# Designing a nanobody against a sulfurtransferase

The target is a sulfurtransferase from Thiotrichales.

Target sequence: MDNYNIDSEGFLLDFDSWDIKFCEHIADQEGILLSDKHFIIINFLREYYKKNHKSPAIRELVKSLKDKYGNEIGNSLFLQILFPVSPAVQAAKLAGLPKPKKCI

Starting nanobody, numbered sequentially rather than by an antibody scheme: ELQLVESGGGLVQAGGSLTVSCAASGRTFSKYDMAWSRQAPGKERELVAGIFVSGGPFYADTVKGRFTISRDNAKNTLYLQMNSLKPEDTAMYYCAASEYDEGDDDDSRYYWGQGTQVTVSG

Predicted complex (target, then binder):
């Protein structure tokens, strides 16, 4: 944790400084036991950010996952099981993305 | 407030069939995405089937062809018909519902029932 540039809410400020140690540290803070299913979402989000330069809110995250993986993964209940407090926000934090912005 | 109560679990022989039900109360049932999940001892909770407001059902590969999800909006009830049951299907089965709230990130509301136990003896 001390070797990473993070904001006051714990979000990584330098996307390229992300690694598995950062991800594991945030997961421990959030009370999340990382699994292969978590990394499906985390890896998806890192590629999403490379392309779109933003963190998706929950609706766009679900739609984008559904488009790529279908309804089993692309749904909010799947995400809530993995990220129980705030799915899009927790997933972005673990993936080293900025906090998703509120829609209008 | 949406409330979910599962029923219909029990002990069944391998190869048998069982239907579990989830009664919903408190709100209009038809506007929620609904799913069944299960959790066996020492295992992670997994979604096994879902049925969405705007889409058709999905099934996990491990239950596809054996399980059928359906809902009756008039009765506010979600069903899971389980056929060709295997000992590996032994788990606590949970009903789940999701609602999206407009305008805020992660403001979807999530509802889970208390579960109903399904035990498949070989």

All structures and binding outcomes here are computed predictions, and none has been measured experimentally.

## The CDR2 and CDR3 loops

The first mutant combines F52S, D105M and Y110L. The binder's Phe52 rests on target Asn71 and Asn75, its Asp105 grazes target Ala57, Ile58, Ala88 and Val89, and its Tyr110 lies against target Ser76, Gln80 and Pro87. Predicted affinity decreases relative to the starting design, which is kept. No reliable pose emerges, but losing two aromatic contacts is a plausible cause.

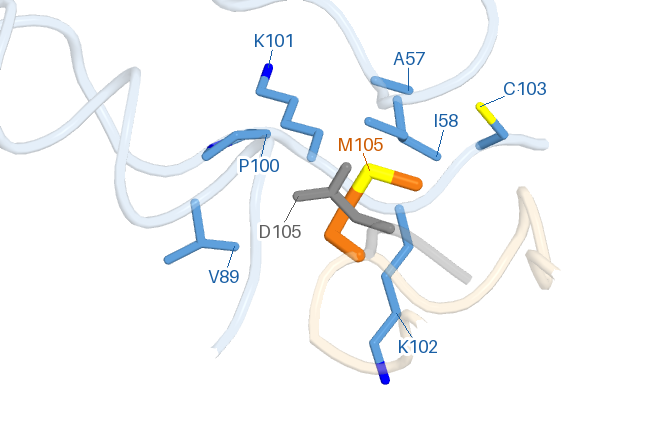
D105M near target Ala57, Ile58 and Val89, with the old side chain gray, the new one orange and target residues blue. These views use one predicted model apiece and draw its polar contacts as dashes; a bond that most other predictions lack is treated as absent in the text.

Next come F58L and D101G. Binder Phe58 contacts target Asn71 and Glu72, while Asp101 just reaches target Arg59. The model suggests that the pair greatly hinders recognition, so it is dropped. The pose is uncertain; a missing ring or a more flexible CDR3 could be responsible.

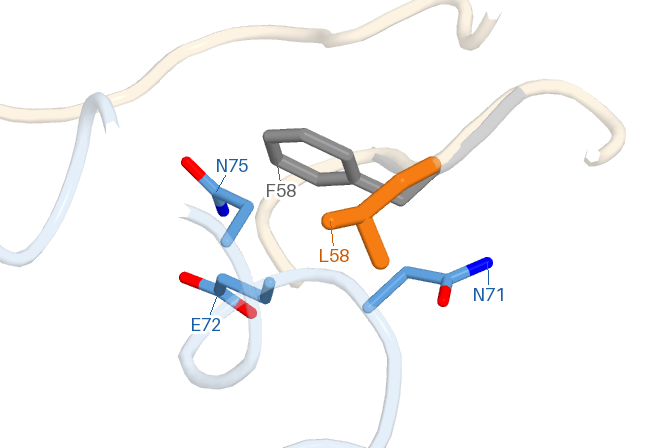
F58L laid onto the earlier pose, beside target Asn71, Glu72 and Asn75.

G56Y, E102D and D104W replace a glycine brushing target Asn71, a glutamate lying against target Arg59 and an aspartate brushing target Lys102. The binder's predicted hold is far weaker, and the starting design stays. Without a dependable pose, crowding by the two new rings is only a guess.

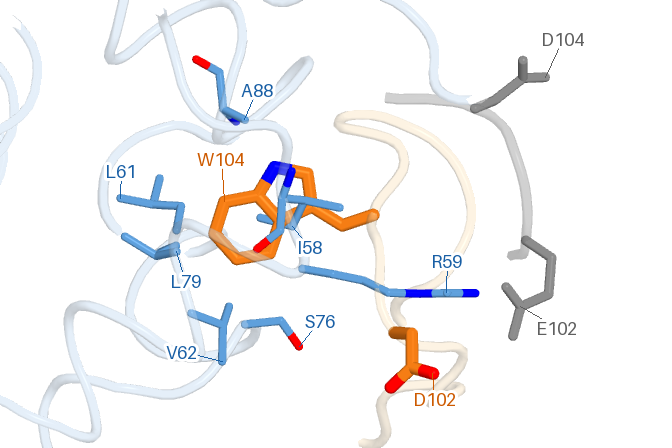
D104W and E102D laid onto the earlier pose, with target Ile58, Arg59 and Val62.

## CDR3 near target Ile58 and Ser76

S98A and S108V exchange two serines. Ser98 hydrogen-bonds to target Ser76 and touches target Leu77, while Ser108 hardly reaches target Ile58. With both swaps, the binder plausibly binds better in the model, and this becomes the best design so far. Ala98 gives up the hydrogen bond but keeps Leu77, Val108 settles against Ile58, and binder Tyr110 now also meets Leu77. Covering these hydrophobic target residues probably outweighs the lost bond, though neither swap can be credited alone.

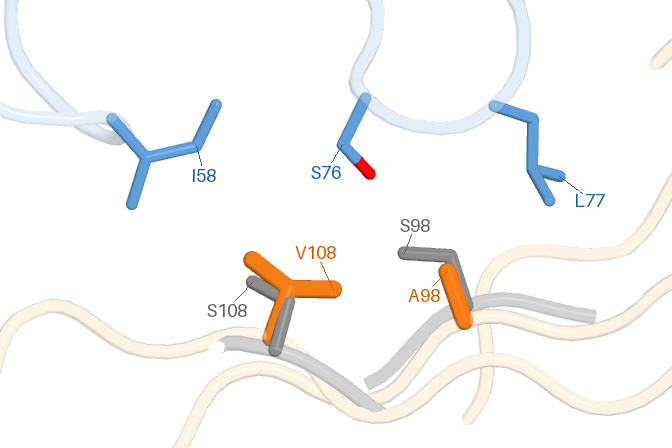
S98A and S108V with target Ile58, Ser76 and Leu77.

P57I and D105P alter two residues that have no steady target contact in this design. The mutant wins on predicted affinity, and both swaps are carried forward. Ile57 grazes target Asn71, and Pro105 rests against target Arg59. The added contacts may help, as may proline's restriction of the loop backbone.

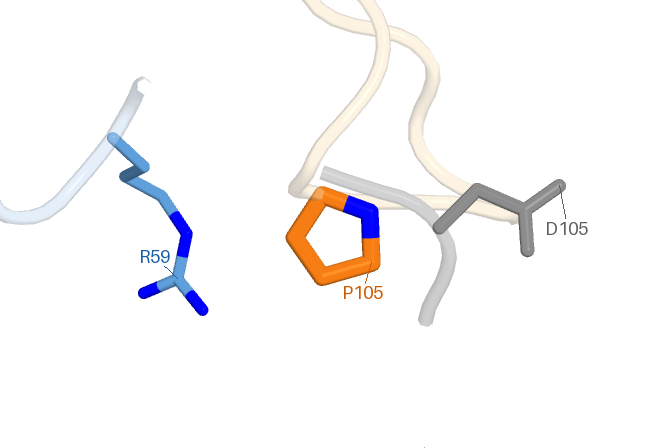
D105P beside target Arg59, with the old binder laid onto the new pose.

## CDR2 at target Asn71, and the middle of CDR3

F52W, F58Y and D106Q change both phenylalanines around target Asn71, along with an aspartate now touching target Ala57 and Lys102. Against the best design so far, computed affinity decreases sharply, and the swaps are discarded. Trp52 hydrogen-bonds to the target's Asn71 backbone, Tyr58 retains only target Glu72, and Gln106 meets target Cys103. Despite some gains elsewhere, binder Leu47 and Ala96 leave target Leu77, and binder Trp112 loses its hydrogen bond to target Gln80. The larger side chains may shift the binder off this helix.

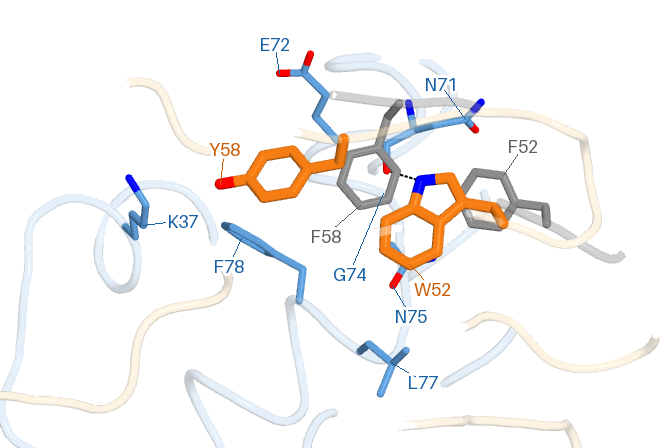
F52W and F58Y among target Asn71, Glu72, Asn75 and Leu77.

F29I, G56T and D107G span all three CDRs. Phe29 and Gly56 make no steady contact, and Asp107 skims target Ile58. The model suggests that the combination enhances recognition, making it the best design so far. Ile29 stays out of contact, while Thr56 and Gly107 only brush target Asn71 and Ile58, respectively. Elsewhere, binder Phe58, Glu102 and Asp106 gain target Asn75, Ile104 and Ser86, respectively, although Asp106 leaves target Ala57 and binder Asp104 loses a salt bridge to target Lys102. The benefit may be indirect, through resettling of the loops.

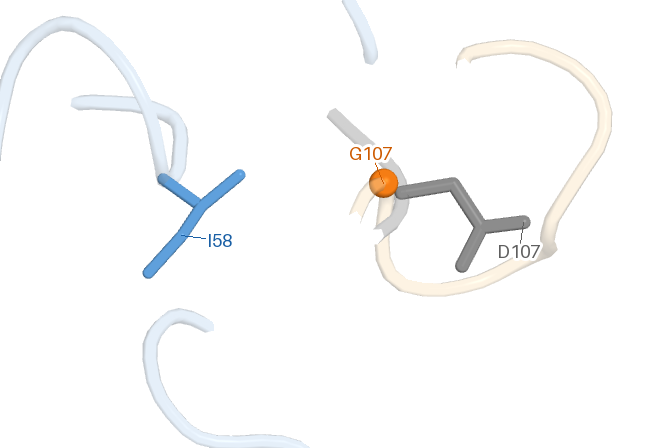
D107G next to target Ile58.

## CDR3 facing target Leu77 and Arg59

A98G, Y100F and E102P come together. Ala98 sits on target Leu77, Tyr100 on target Ile58 and Arg59, and Glu102 on target Ile104. With these swaps the binder is expected to bind far worse, so they are not kept. Phe100 preserves the tyrosine's contacts, but Gly98 scarcely reaches Leu77 and Pro102 has no steady partner. Lost packing or an altered backbone could explain the drop.

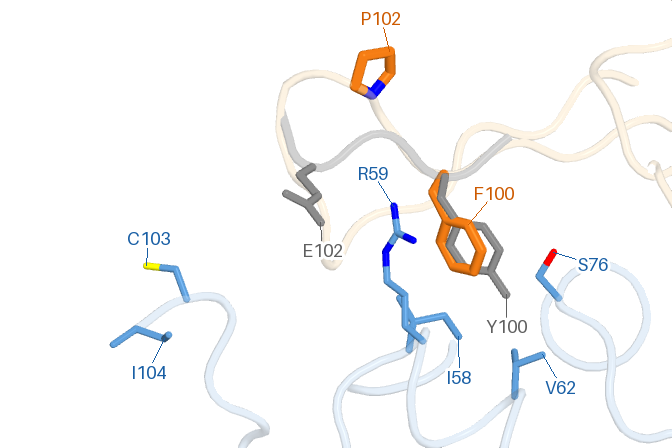
Y100F and E102P with target Ile58, Arg59 and Ile104.

In D33N, A98V and D106E, the outgoing Asp33 grazes target Leu77, Ala98 rests on it, and Asp106 contacts target Ser86. The mutant loses heavily on predicted affinity and is set aside. Asn33 makes no steady contact, Val98 keeps Leu77, and Glu106 moves to target Ala88 and Val89. Binder Glu102 leaves target Ile104, yet new hydrogen bonds form to target Ser76 and Arg59, so the contacts do not readily explain the result.

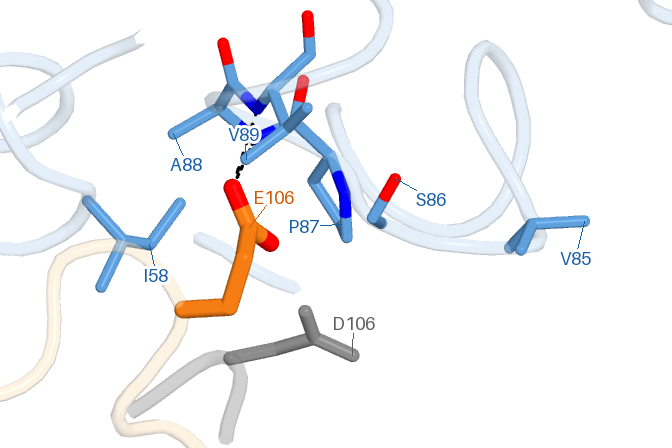
D106E near target Ser86, Ala88 and Val89.

A96L and Y100D replace an alanine on target Leu77 and the tyrosine on target Ile58 and Arg59. Modelled affinity decreases steeply, and neither is retained. Leu96 still meets Leu77, but Asp100 has no steady contact, even with the oppositely charged Arg59. A short carboxylate probably cannot replace the ring's broad surface, although extra bulk at position 96 may also matter.

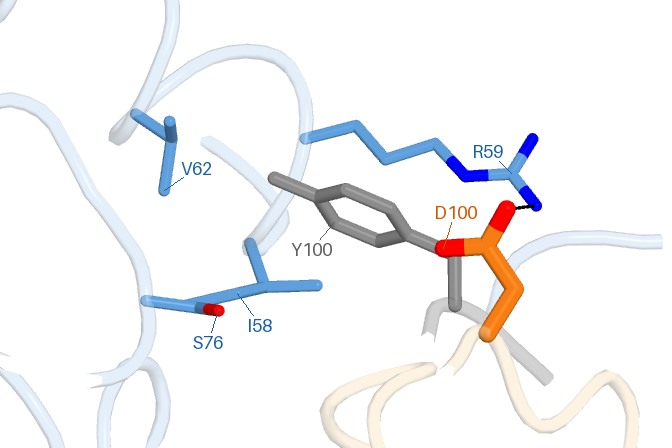
Y100D with target Ile58, Arg59, Val62 and Ser76.

## Around target Ser76 to Pro87

T56I, G107I and Y110F follow. Thr56 and Gly107 lightly touch target Asn71 and Ile58, respectively, while Tyr110 spans target Ser76, Leu77, Gln80 and Pro87. The predicted hold is essentially unchanged, so the best design so far stands. Ile56 still brushes Asn71, Ile107 has no steady partner, and Phe110 keeps all the tyrosine's contacts. This suggests that the ring at 110 matters more than its hydroxyl.

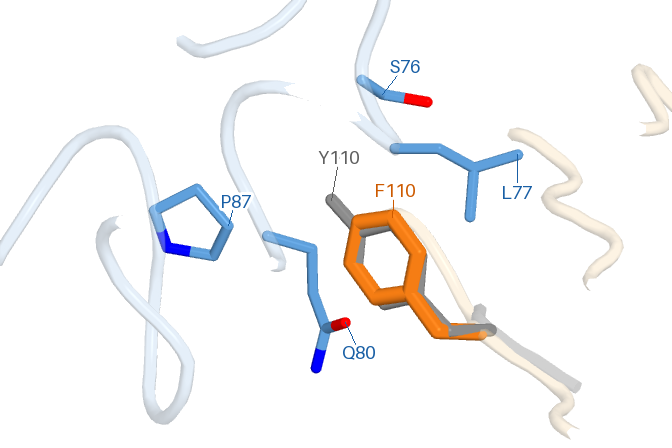
Y110F against target Ser76, Leu77, Gln80 and Pro87.

D33Y and D106S remove the aspartate skimming target Leu77 and the one touching target Ser86. By prediction, this mutant plausibly binds much worse, and it is dropped. It cannot be placed with confidence, so crowding at 33 and lost contact at 106 remain conjectures.

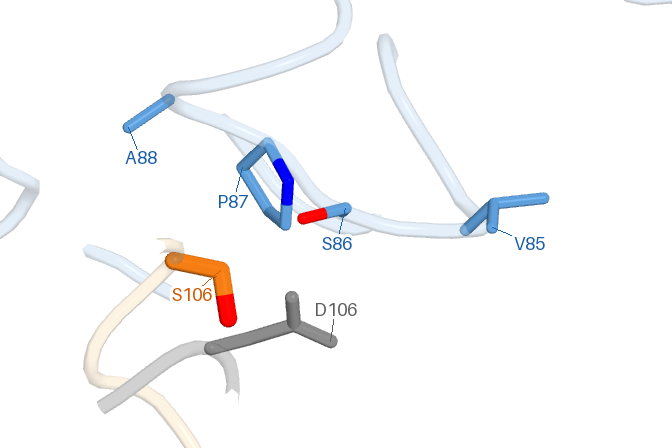
D106S beside target Val85, Ser86, Pro87 and Ala88.

## The target's Asn71 loop and C-terminal tail

The next swaps are D33E, F52G and F58R. Asp33 grazes target Leu77, and both phenylalanines cover target Asn71 and Asn75, with Phe52 extending to target Lys66 and Phe58 to target Glu72. The mutant loses by a wide margin on computed affinity and is discarded. Glu33 hydrogen-bonds to target Ser76 and Arg58 to target Asn75, but Gly52 has no steady contact. The new polar bonds apparently cannot make up for the missing aromatic surface.

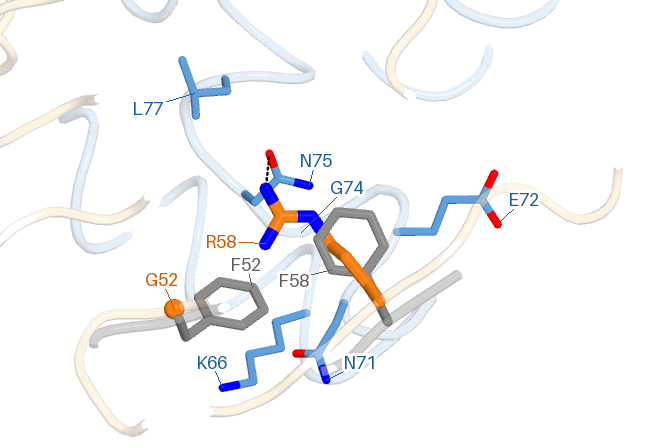
F58R and F52G with target Lys66, Asn71, Glu72 and Asn75.

E102I and P105Y change a glutamate resting on target Ile104 and a proline now just reaching target Lys102. Predicted affinity is roughly maintained, and the swaps are not adopted. Neither new side chain contacts the target steadily, which suggests that these contacts with its tail contribute little.

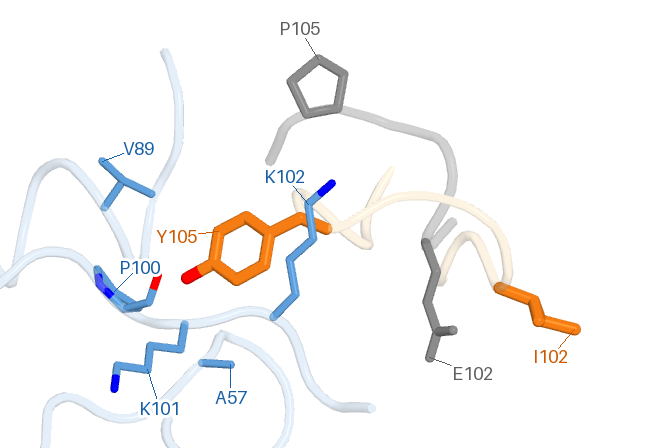
P105Y and E102I with target Ala57, Val89 and Lys102, the old binder laid onto the new pose.

## Aromatic side chains across the interface

A35S and Y100A replace an alanine at the edge of target Leu77 and the ring lying on target Ile58 and Arg59. The model suggests that this severely hinders recognition, so the pair is left behind. Ser35 still grazes Leu77, Ala100 only skims Arg59, and binder Leu47 loses Leu77. As with Y100D, removing the ring is a likely cause, though it is not tested alone.

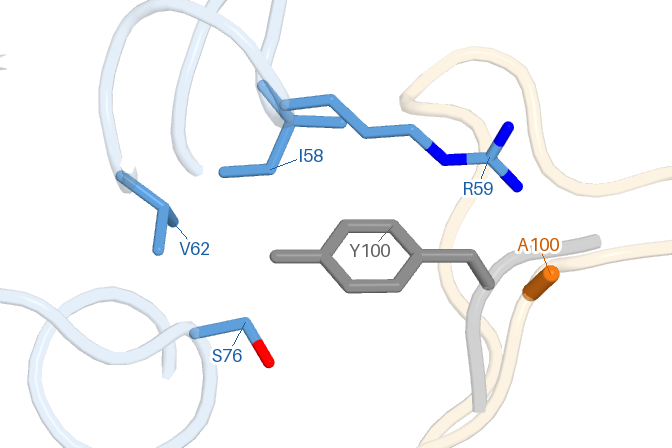
Y100A with target Ile58, Arg59, Val62 and Ser76.

F58N, P105Y and V108L affect the ring on target Asn71, Glu72 and Asn75, the proline near target Lys102, and the valine on target Ile58 and Ser76. The modelled hold is much weaker, and the mutant is dropped. Asn58 misses Asn75, Leu108 keeps the valine's partners, and Tyr105 spreads over target Val89, Lys99, Lys101 and Lys102. Binder Leu47 and Tyr110 lose target Leu77 and Ser76, respectively. Since P105Y is tolerated alongside E102I, the other two swaps are the likelier causes.

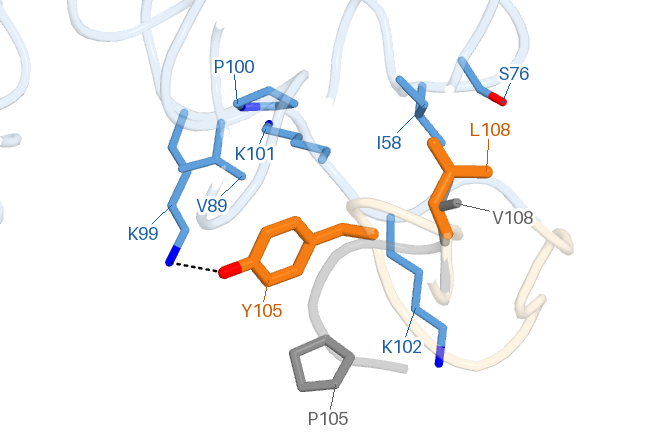
P105Y and V108L with target Ile58, Ser76, Val89 and Lys102, the old binder laid onto the new pose.

F52L and Y110R replace the ring on target Lys66, Asn71 and Asn75 and the ring on target Ser76, Leu77, Gln80 and Pro87. The binder is expected to bind far worse, and neither swap is kept. Leu52 only brushes the asparagines, Arg110 retains just Gln80, and binder Trp112 loses its hydrogen bond to that residue. Neither replacement seems to reproduce the packing of a flat ring.

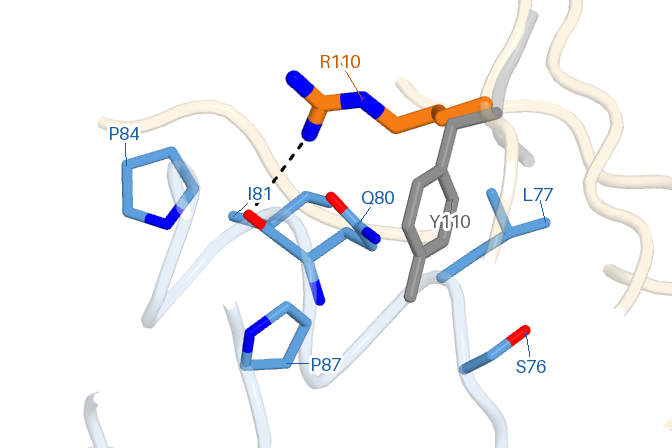
Y110R among target Ser76, Leu77, Gln80 and Pro87.

F58Y, D106T and Y110L alter the phenylalanine on the target's Asn71 loop, the aspartate on target Ser86, and the tyrosine spanning target Ser76, Leu77, Gln80 and Pro87. Against the best design so far, the mutant loses badly on predicted affinity and is discarded. No trustworthy pose is available to explain why, although F58Y and Y110L each appear in another disfavored mutant.

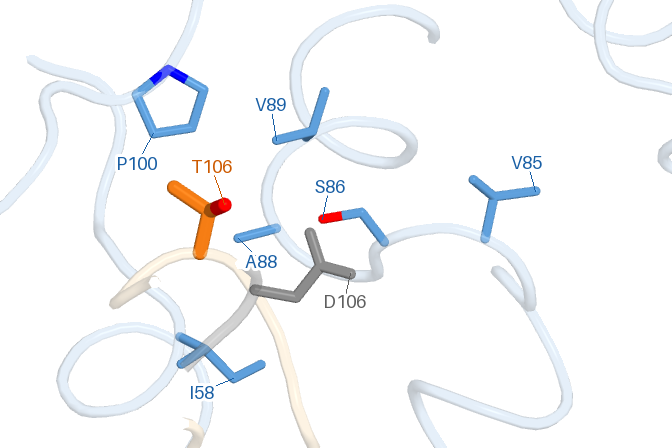
D106T near target Ser86, Ala88 and Val89.

## The whole interface

The overall best design carries F29I, G56T, P57I, S98A, D105P, D107G and S108V. It is predicted to bind far better than the start, with a confidently modelled interface.

Final sequence: ELQLVESGGGLVQAGGSLTVSCAASGRTISKYDMAWSRQAPGKERELVAGIFVSGTIFYADTVKGRFTISRDNAKNTLYLQMNSLKPEDTAMYYCAAAEYDEGDPDGVRYYWGQGTQVTVSG

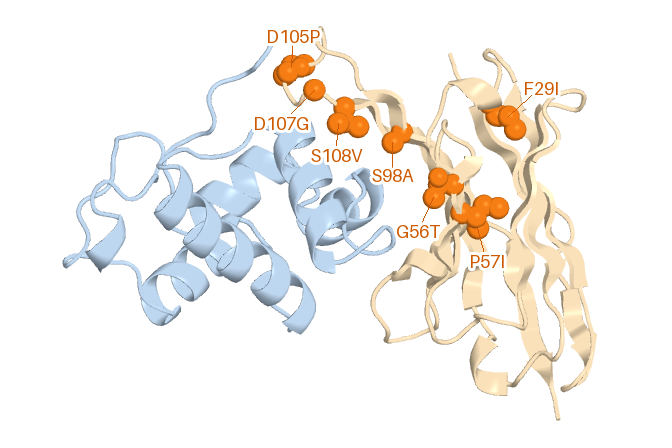
The final complex, with the target pale blue, the binder pale orange and side chains that differ from the start as orange spheres.

The predictions favor a binder that covers the target's hydrophobic Leu77, Phe78 and Ile81. Binder Arg45, Leu47 and Trp112 do this from the framework, with Trp112 also hydrogen-bonding to target Gln80, while binder Ala96 and Ala98 meet Leu77. Small nonpolar residues seem to suit CDR3 here: alanine at 96 and 98, and valine at 108 against target Ile58 and Ser76.

They also favor aromatic rings: phenylalanine at binder positions 52 and 58 on the target's Asn71 loop, tyrosine at 100 on target Ile58 and Arg59, and tyrosine or phenylalanine at 110 between target Leu77 and Pro87. Binder positions 56, 102, 105 and 107 appear more tolerant.

The predictions disfavor trading those rings for smaller or charged side chains, enlarging the CDR2 phenylalanines, and gaining hydrogen bonds at the expense of packing. Every mutant altering binder Asp33 or Asp106 also fares far worse in the model, so keeping both is prudent. Because the swaps always come in groups, each preference at a single position remains an inference.